How can an antibody hold a surface where oily side chains lie among charges and exposed backbone? Burying the first sheds water favorably, while burying the others calls for polar partners. That is the problem posed by this site on the biotin carboxyl carrier protein of acetyl-CoA carboxylase from Actinomycetota. All structures and binding effects here are computed predictions, not experimental measurements.

Target: MSTMNAQLPGVFYRRPSPEQDPFIEEGGTVEPGQLVALIEVMKTFNEVKADRSGTISKFLLNEGDEVEAGQGIVEVDEA

Starting antibody Fv: VH: QVQLQESGPGLVAPSQSLSITCTVSGFSFTSYYDNWVRQPPGKGLEWLGMIDYDGDTYYNSALKSRLSISKDNSKSQVFLKMNSLHTDDTARYYCARSDLFRIAYWGQGTTVTVSS VL: DIVLTQSPASLSASVGETVTITCRASGNIGSFLAWYQQKQGKSPQLLVYYASKLADGVPSRFSGSGSGTQYSLKINSLQPDDFGSYYCQHSLSALYTFGGGTKLEIK

Here is the predicted structure of the unmutated complex.
């Protein structure tokens, strides 16, 4: 069980729009390089990609929440 | 469903100002932007600018000095103003709503002709 | 500013053929690229977003691909209703840019 942290401050998004499914669901499996979330920094989007393999156990932020650099964003059950 | 409808003057003389109103209907979602895009006859799409939910505006750098985008959330309206019109500003003007990746909702557009 | 270069500028093809349209970005846009179809006299309609995700209701014969600076829209089994203009557009930042467009004509 480990936490992925934001590398940038900004606005957090789990999905491409309110009408669309999240990039990955809680309980979904991830591989390194897989898109997990976005962080918007000064109206420029930055991809948040998994850096480890495992299962997403919990997202720690909601859509549109502000995030700080180093803040935890998702908990992963590592494989 | 989100629907957008533009209302504009049709014919405008050179050197005058253009004002177009976009009326948005349906549920509004957070984290979206309202855009203005134009298309001269027989030509491609040109992004003019946008206004976000908080009222911050962003403009095409080539047109920035002549453009003003504003909104009235209580009336669900977005406004485009363009000053100092030229004949090459003749185009179909669209309002369109985008989210993080894409411009998902387009109005039908309104044609503005700039002619003496 | 990011410049999007589409090619070809125009294309003629027969019903049933497969066609590919390309969009080249002047800098890395991180898959923040969308494709639009515009039929004569109509508003643009979203086909693809985030480089490869199909918009709701778009037939699966449309597909997008690419990353970084190189992107493609592929149309399999071209139908008569597919003629019109196609535009790419980046959404990496609040300063959107459209490609110059590709006019697809059915032979």

HC and LC mark the antibody's heavy and light chains, each numbered sequentially; unmarked residues are the target's.

## Variant 1

Is affinity gained or lost with glycine in place of HC Ser98, leucine in place of LC Gly30 and proline in place of LC Leu95?

Result: Predicted affinity drops. Only LC Gly30 was grazing the target, at Glu47, and no reliable pose emerges. Altered loop flexibility may be responsible.

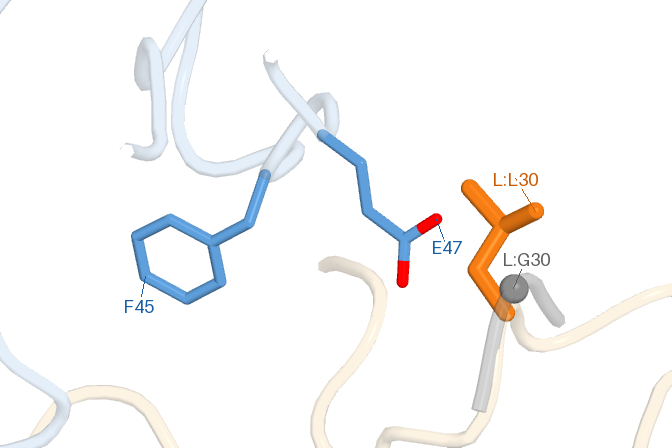
Leucine in place of LC Gly30 near Phe45 and Glu47, with the old residue gray, the new orange and the target's blue. These views use one predicted model apiece and draw its polar contacts as dashes; only those that persist from model to model count as bonds in the text.

## Variant 2

Would glutamate in place of HC Tyr33, phenylalanine in place of HC Tyr58 and tryptophan in place of HC Tyr105 loosen the grip?

Result: Yes, the modelled grip loosens. HC Tyr58 lay against Lys43, while the others made glancing contact. Phenylalanine keeps the ring, but an uncertain pose leaves the cause open.

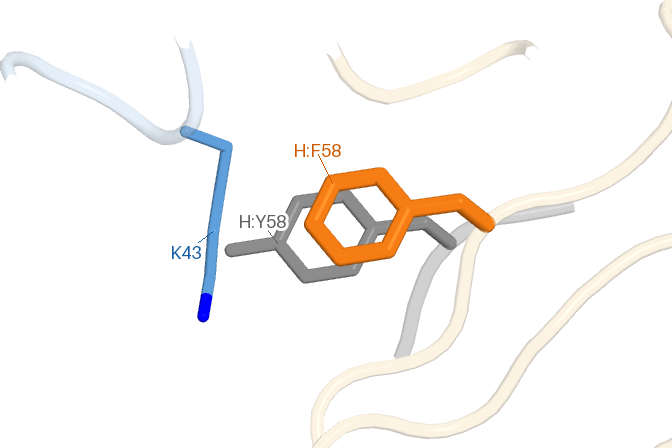
Phenylalanine in place of HC Tyr58, beside Lys43.

## Variant 3

Which way does binding move with tryptophan in place of HC Phe29, glutamate in place of HC Asp52 and tyrosine in place of LC Phe32?

Result: Downward, in the prediction. HC Asp52 formed a salt bridge with Lys43, and LC Phe32 covered Leu38, Phe45 and Glu47. The new pose is unresolved; larger side chains may crowd these contacts.

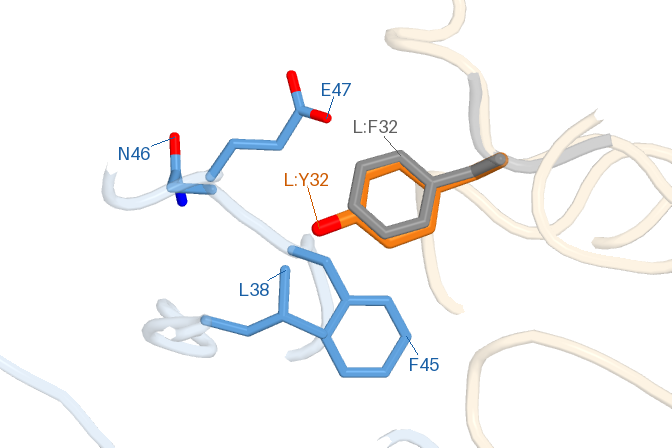
LC Tyr32 overlaid on the earlier pose, near Leu38, Phe45 and Glu47.

## Variant 4

Does affinity rise or fall with tryptophan in place of HC Asp52, threonine in place of HC Asp99 and glutamine in place of LC Tyr49?

Result: Neither; predicted affinity is roughly conserved. HC Trp52 rests against Glu40 and Lys43 while HC Asp54 takes over the salt bridge, perhaps compensating. HC Thr99 still touches Ser17 but loses that hydrogen bond and the Pro16 contact. LC Gln49 preserves the bond to Gln20. These mutations are not kept.

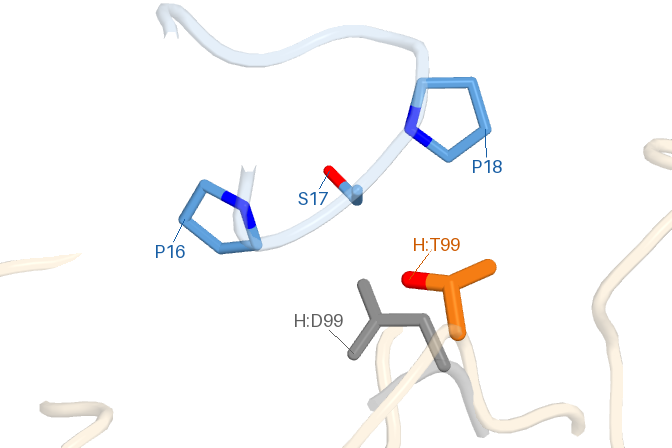
HC Thr99 near Pro16, Ser17 and Pro18.

## Variant 5

Would the grip loosen with glycine in place of HC Phe29, phenylalanine in place of LC Asp56 and aspartate in place of LC Ala94?

Result: Yes, it is expected to. Only LC Ala94 had a firm contact, a backbone hydrogen bond with Lys43. Despite the new negative charge there, no dependable pose appears.

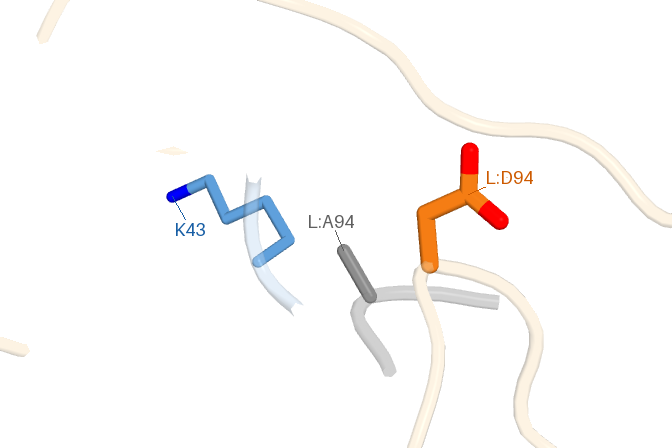
Aspartate in place of LC Ala94, beside Lys43.

## Variant 6

Where does binding go with isoleucine in place of HC Ser31, arginine in place of LC Ser91 and serine in place of LC Ala94?

Result: Computed binding goes down. LC Ser91 grazed Phe45, and LC Ala94 bonded to the Lys43 backbone. Bulky, charged arginine may suit that aromatic neighbor poorly, though its placement is uncertain.

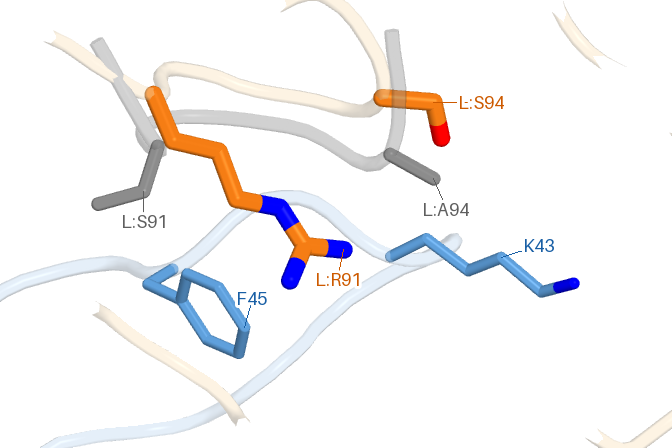
LC Arg91 and LC Ser94, with Lys43 and Phe45.

## Variant 7

Is affinity gained or lost with lysine in place of HC Phe29, glutamine in place of HC Arg102 and glutamate in place of LC Leu92?

Result: A loss is predicted. LC Leu92 touched Thr44 and paired with the Phe45 backbone. Burying a charge there could be costly, but no trustworthy pose confirms it.

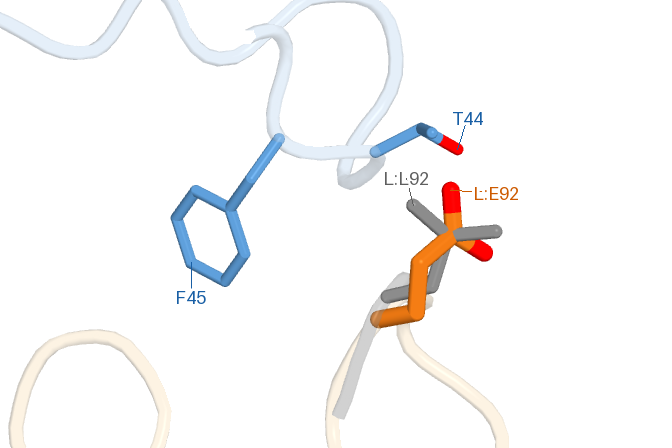
LC Glu92 near Thr44 and Phe45.

## Variant 8

Would isoleucine in place of HC Leu100, serine in place of HC Phe101 and methionine in place of LC Phe32 weaken the grip?

Result: Yes, the predicted grip weakens. Together the original residues covered Tyr13, Pro16, Phe23, Leu38 and Phe45. The pose becomes doubtful, plausibly because so much hydrophobic packing changes at once.

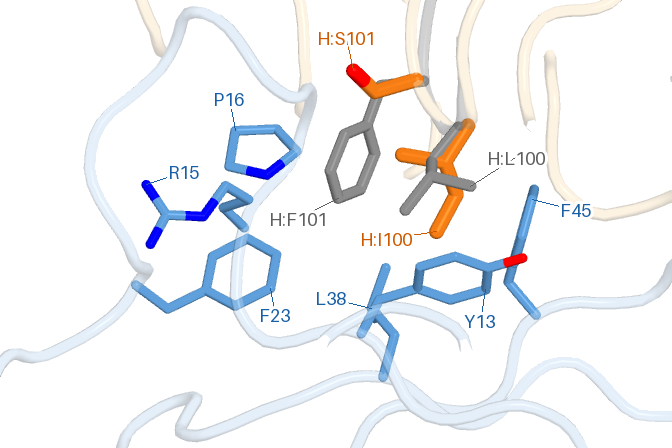
HC Ile100 and HC Ser101 overlaid on the earlier pose, near Tyr13, Pro16, Phe23, Leu38 and Phe45.

## Variant 9

Which way does binding move with asparagine in place of LC Tyr50, tryptophan in place of LC Ser91 and proline in place of LC Ala94?

Result: Downward, as modelled, with no settled pose. LC Tyr50 touched Leu35 and hydrogen-bonded to Glu47, which asparagine may not reach. Proline also lacks the backbone hydrogen that LC Ala94 could offer Lys43.

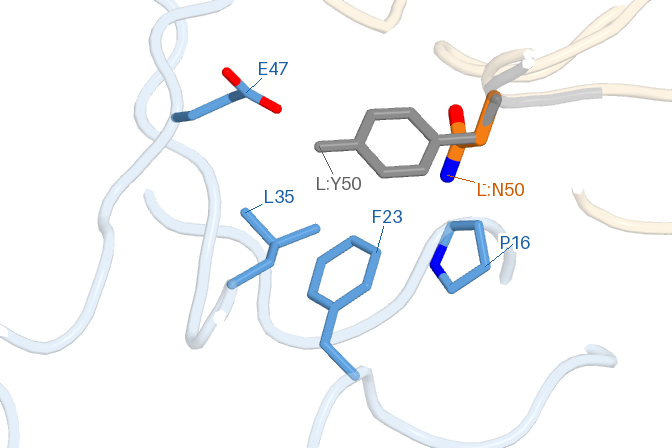
LC Asn50 overlaid on the earlier pose, near Leu35 and Glu47.

## Variant 10

Does affinity rise or fall with glycine in place of HC Asp52, histidine in place of HC Tyr58 and glycine in place of LC Asp56?

Result: Predicted affinity falls, so the start remains the best design so far. Both HC residues held Lys43, by charge and packing respectively. Disturbing both may matter, but the new geometry is unclear.

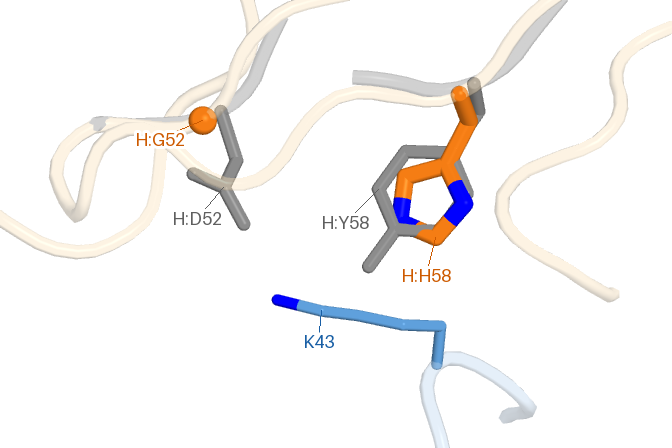
HC His58 and HC Gly52, with Lys43.

## Variant 11

Would the grip loosen with histidine in place of HC Thr30 and isoleucine in place of both LC Leu92 and LC Ala94?

Result: No, the modelled grip tightens. Both backbone hydrogen bonds survive, and LC Ile94 adds packing against Lys43. LC Ile92 gives up Thr44, and HC His30 makes no lasting contact. Branched isoleucine may favor the extended backbone that pairs with a strand, although no mutation is isolated. All three carry forward.

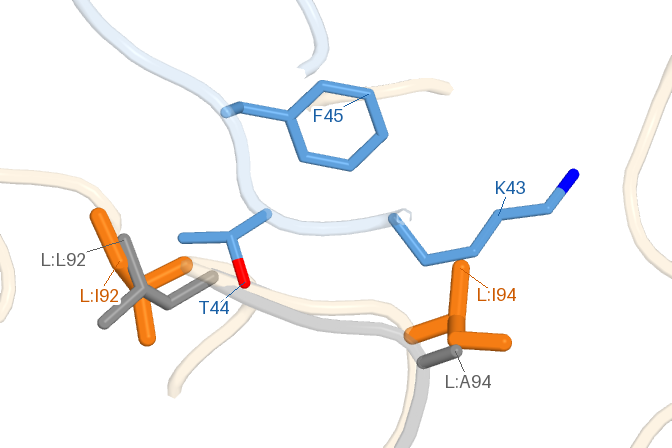
LC Ile92 and LC Ile94 along Lys43, Thr44 and Phe45.

## Variant 12

Where does binding go with glutamine in place of HC Tyr32, tryptophan in place of HC Asp52 and tyrosine in place of HC Asp99?

Result: Predicted binding goes down. HC Gln32 loses Ser17, HC Tyr99 trades Pro16 for Pro18, and HC Trp52 again cedes the salt bridge to HC Asp54. The pose shifts and backbone bonds to Pro16 and Phe45 break, probably outweighing the new contacts.

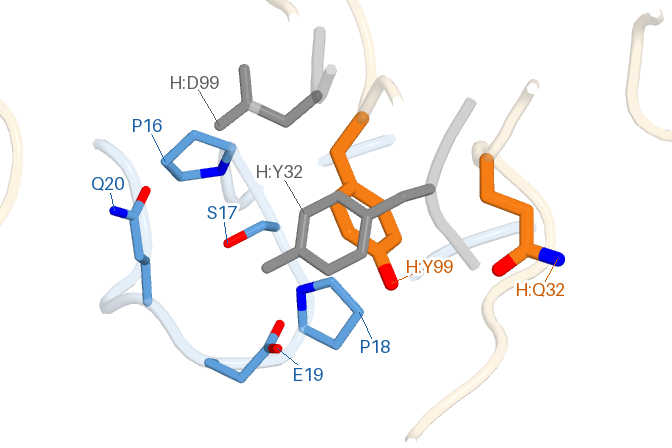
HC Tyr99 and HC Gln32 beside the loop from Pro16 to Gln20.

## Variant 13

Is affinity gained or lost with leucine in place of HC Phe101?

Result: A gain is predicted, and leucine is kept. Phenylalanine touched Pro16, Phe23 and Leu38; leucine retains only Pro16. Contacts alone do not explain this, though a smaller hydrophobic group may fit more easily.

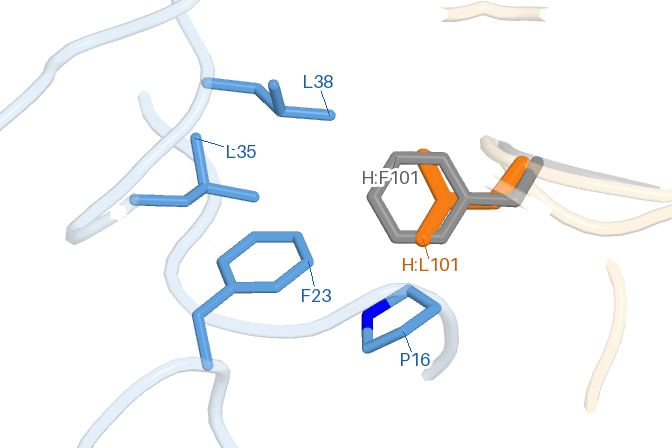
HC Leu101 with Pro16, Phe23, Leu35 and Leu38.

## Variant 14

Would valine in place of HC Tyr33, tyrosine in place of HC Asp52 and threonine in place of HC Arg102 loosen the grip?

Result: Yes, the computed grip loosens greatly. HC Tyr52 reaches Lys43, which the aspartate no longer held, but HC Thr102 loses a hydrogen bond to Gln20 and HC Val33 has no steady partner. The shifted pose gains salt bridges to Lys43, apparently too little to repay lost backbone bonds to Lys43 and Phe45.

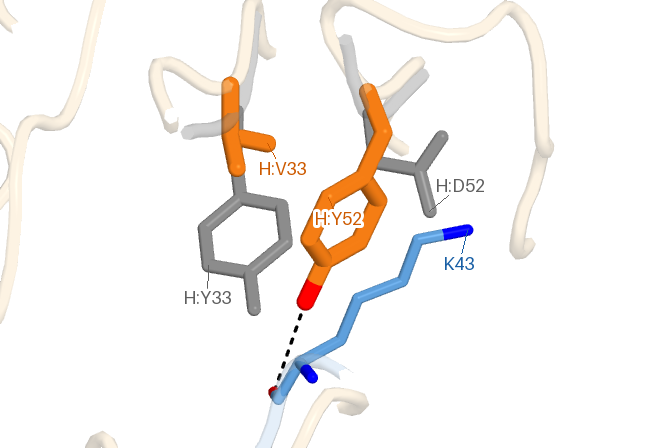
HC Tyr52 and HC Val33 near Lys43, with the old binder overlaid on the new pose.

## Variant 15

Which way does binding move with aspartate in place of LC Ile94?

Result: Sharply downward, in the prediction. Aspartate still touches Lys43, but forms no salt bridge and loses the backbone hydrogen bond. This position seems to need backbone pairing and nonpolar contact more than an opposite charge.

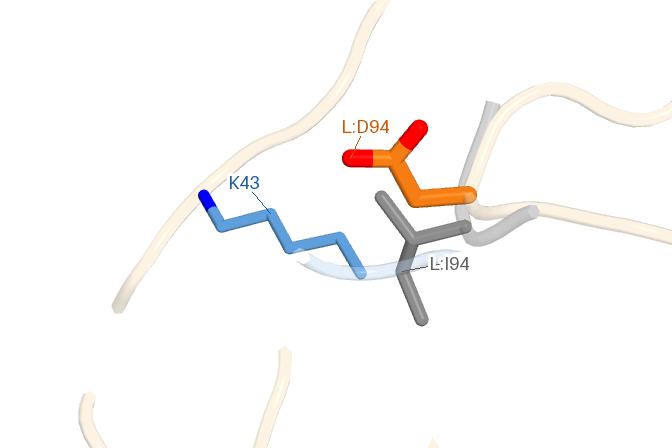
Aspartate in place of LC Ile94, beside Lys43.

## Variant 16

Does affinity rise or fall with phenylalanine in place of both HC Tyr58 and LC Ser93, and lysine in place of LC Tyr50?

Result: Predicted affinity falls steeply, leaving no credible pose. Lysine may not replace the tyrosine's packing against Leu35 and bond to Glu47, and LC Phe93 may crowd a strand that serine only brushed. HC Tyr58, beside Lys43, also loses its hydroxyl.

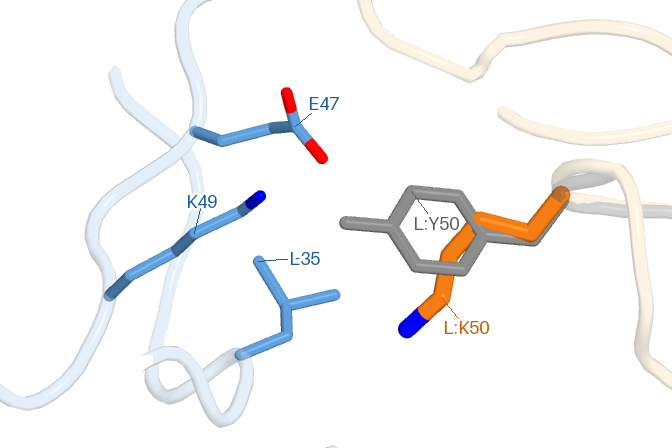
LC Lys50 overlaid on the earlier pose, near Leu35, Glu47 and Lys49.

## Variant 17

Would the grip loosen with phenylalanine in place of HC Tyr32, leucine in place of LC Phe32 and threonine in place of LC Ser93?

Result: No, the predicted grip tightens greatly, and all three are kept. LC Thr93 settles against Thr44, while HC Phe32 and LC Leu32 only skim surfaces their predecessors pressed against. Hydrogen bonds appear from HC Asp99 to Gln20 and LC Ser31 to Glu47, and HC Leu101 trades Pro16 for Phe23. Trimming bulk may let neighbors seat better, but the credit cannot be divided.

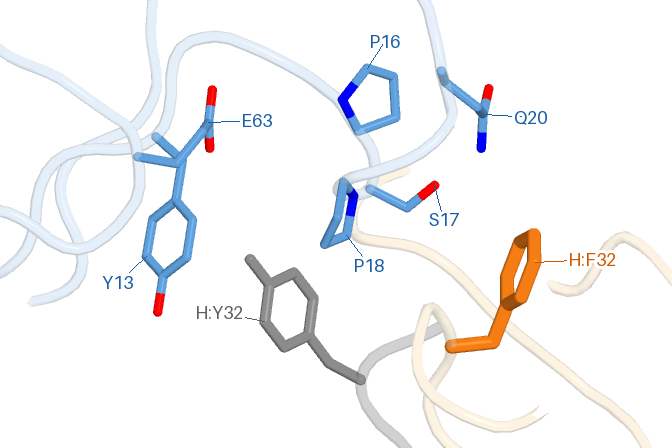
HC Phe32 near Tyr13, Ser17, Pro18 and Gln20.

## What the target wants

Variant 17 is the overall best, predicted to bind far better than the start: VH: QVQLQESGPGLVAPSQSLSITCTVSGFSFHSFYDNWVRQPPGKGLEWLGMIDYDGDTYYNSALKSRLSISKDNSKSQVFLKMNSLHTDDTARYYCARSDLLRIAYWGQGTTVTVSS VL: DIVLTQSPASLSASVGETVTITCRASGNIGSLLAWYQQKQGKSPQLLVYYASKLADGVPSRFSGSGSGTQYSLKINSLQPDDFGSYYCQHSITILYTFGGGTKLEIK

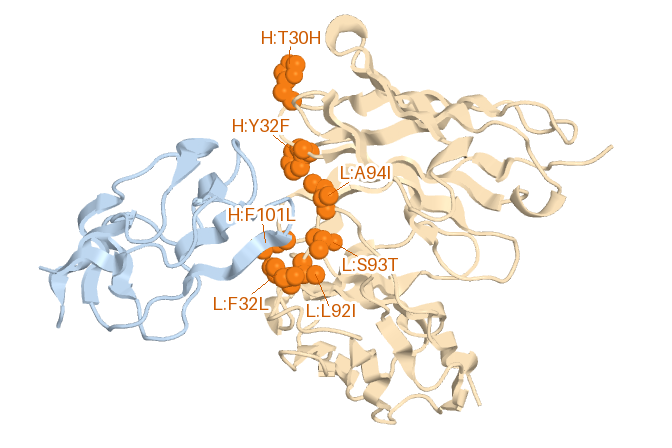
The final complex, target pale blue and binder pale orange, with mutated side chains as orange spheres.

The predictions favor backbone pairing with Lys43 and Phe45, supported by branched side chains at LC Ile92, LC Thr93 and LC Ile94. They favor moderate hydrophobic bulk, with HC Leu100 over Tyr13, Pro16, Leu38 and Phe45, and HC Leu101 against Phe23. Around this core, LC Tyr50 and HC Tyr58 combine packing with hydrogen bonds to Glu47 and Lys43 respectively. Polar HC Asp99 and HC Arg102 hold Gln20, while HC Ser28 and HC Ser31 hold Glu19.

The predictions argue against aspartate in place of LC Ile94 and, less certainly, against remodelling the hydrophobic core all at once or gaining salt bridges at the expense of backbone hydrogen bonds.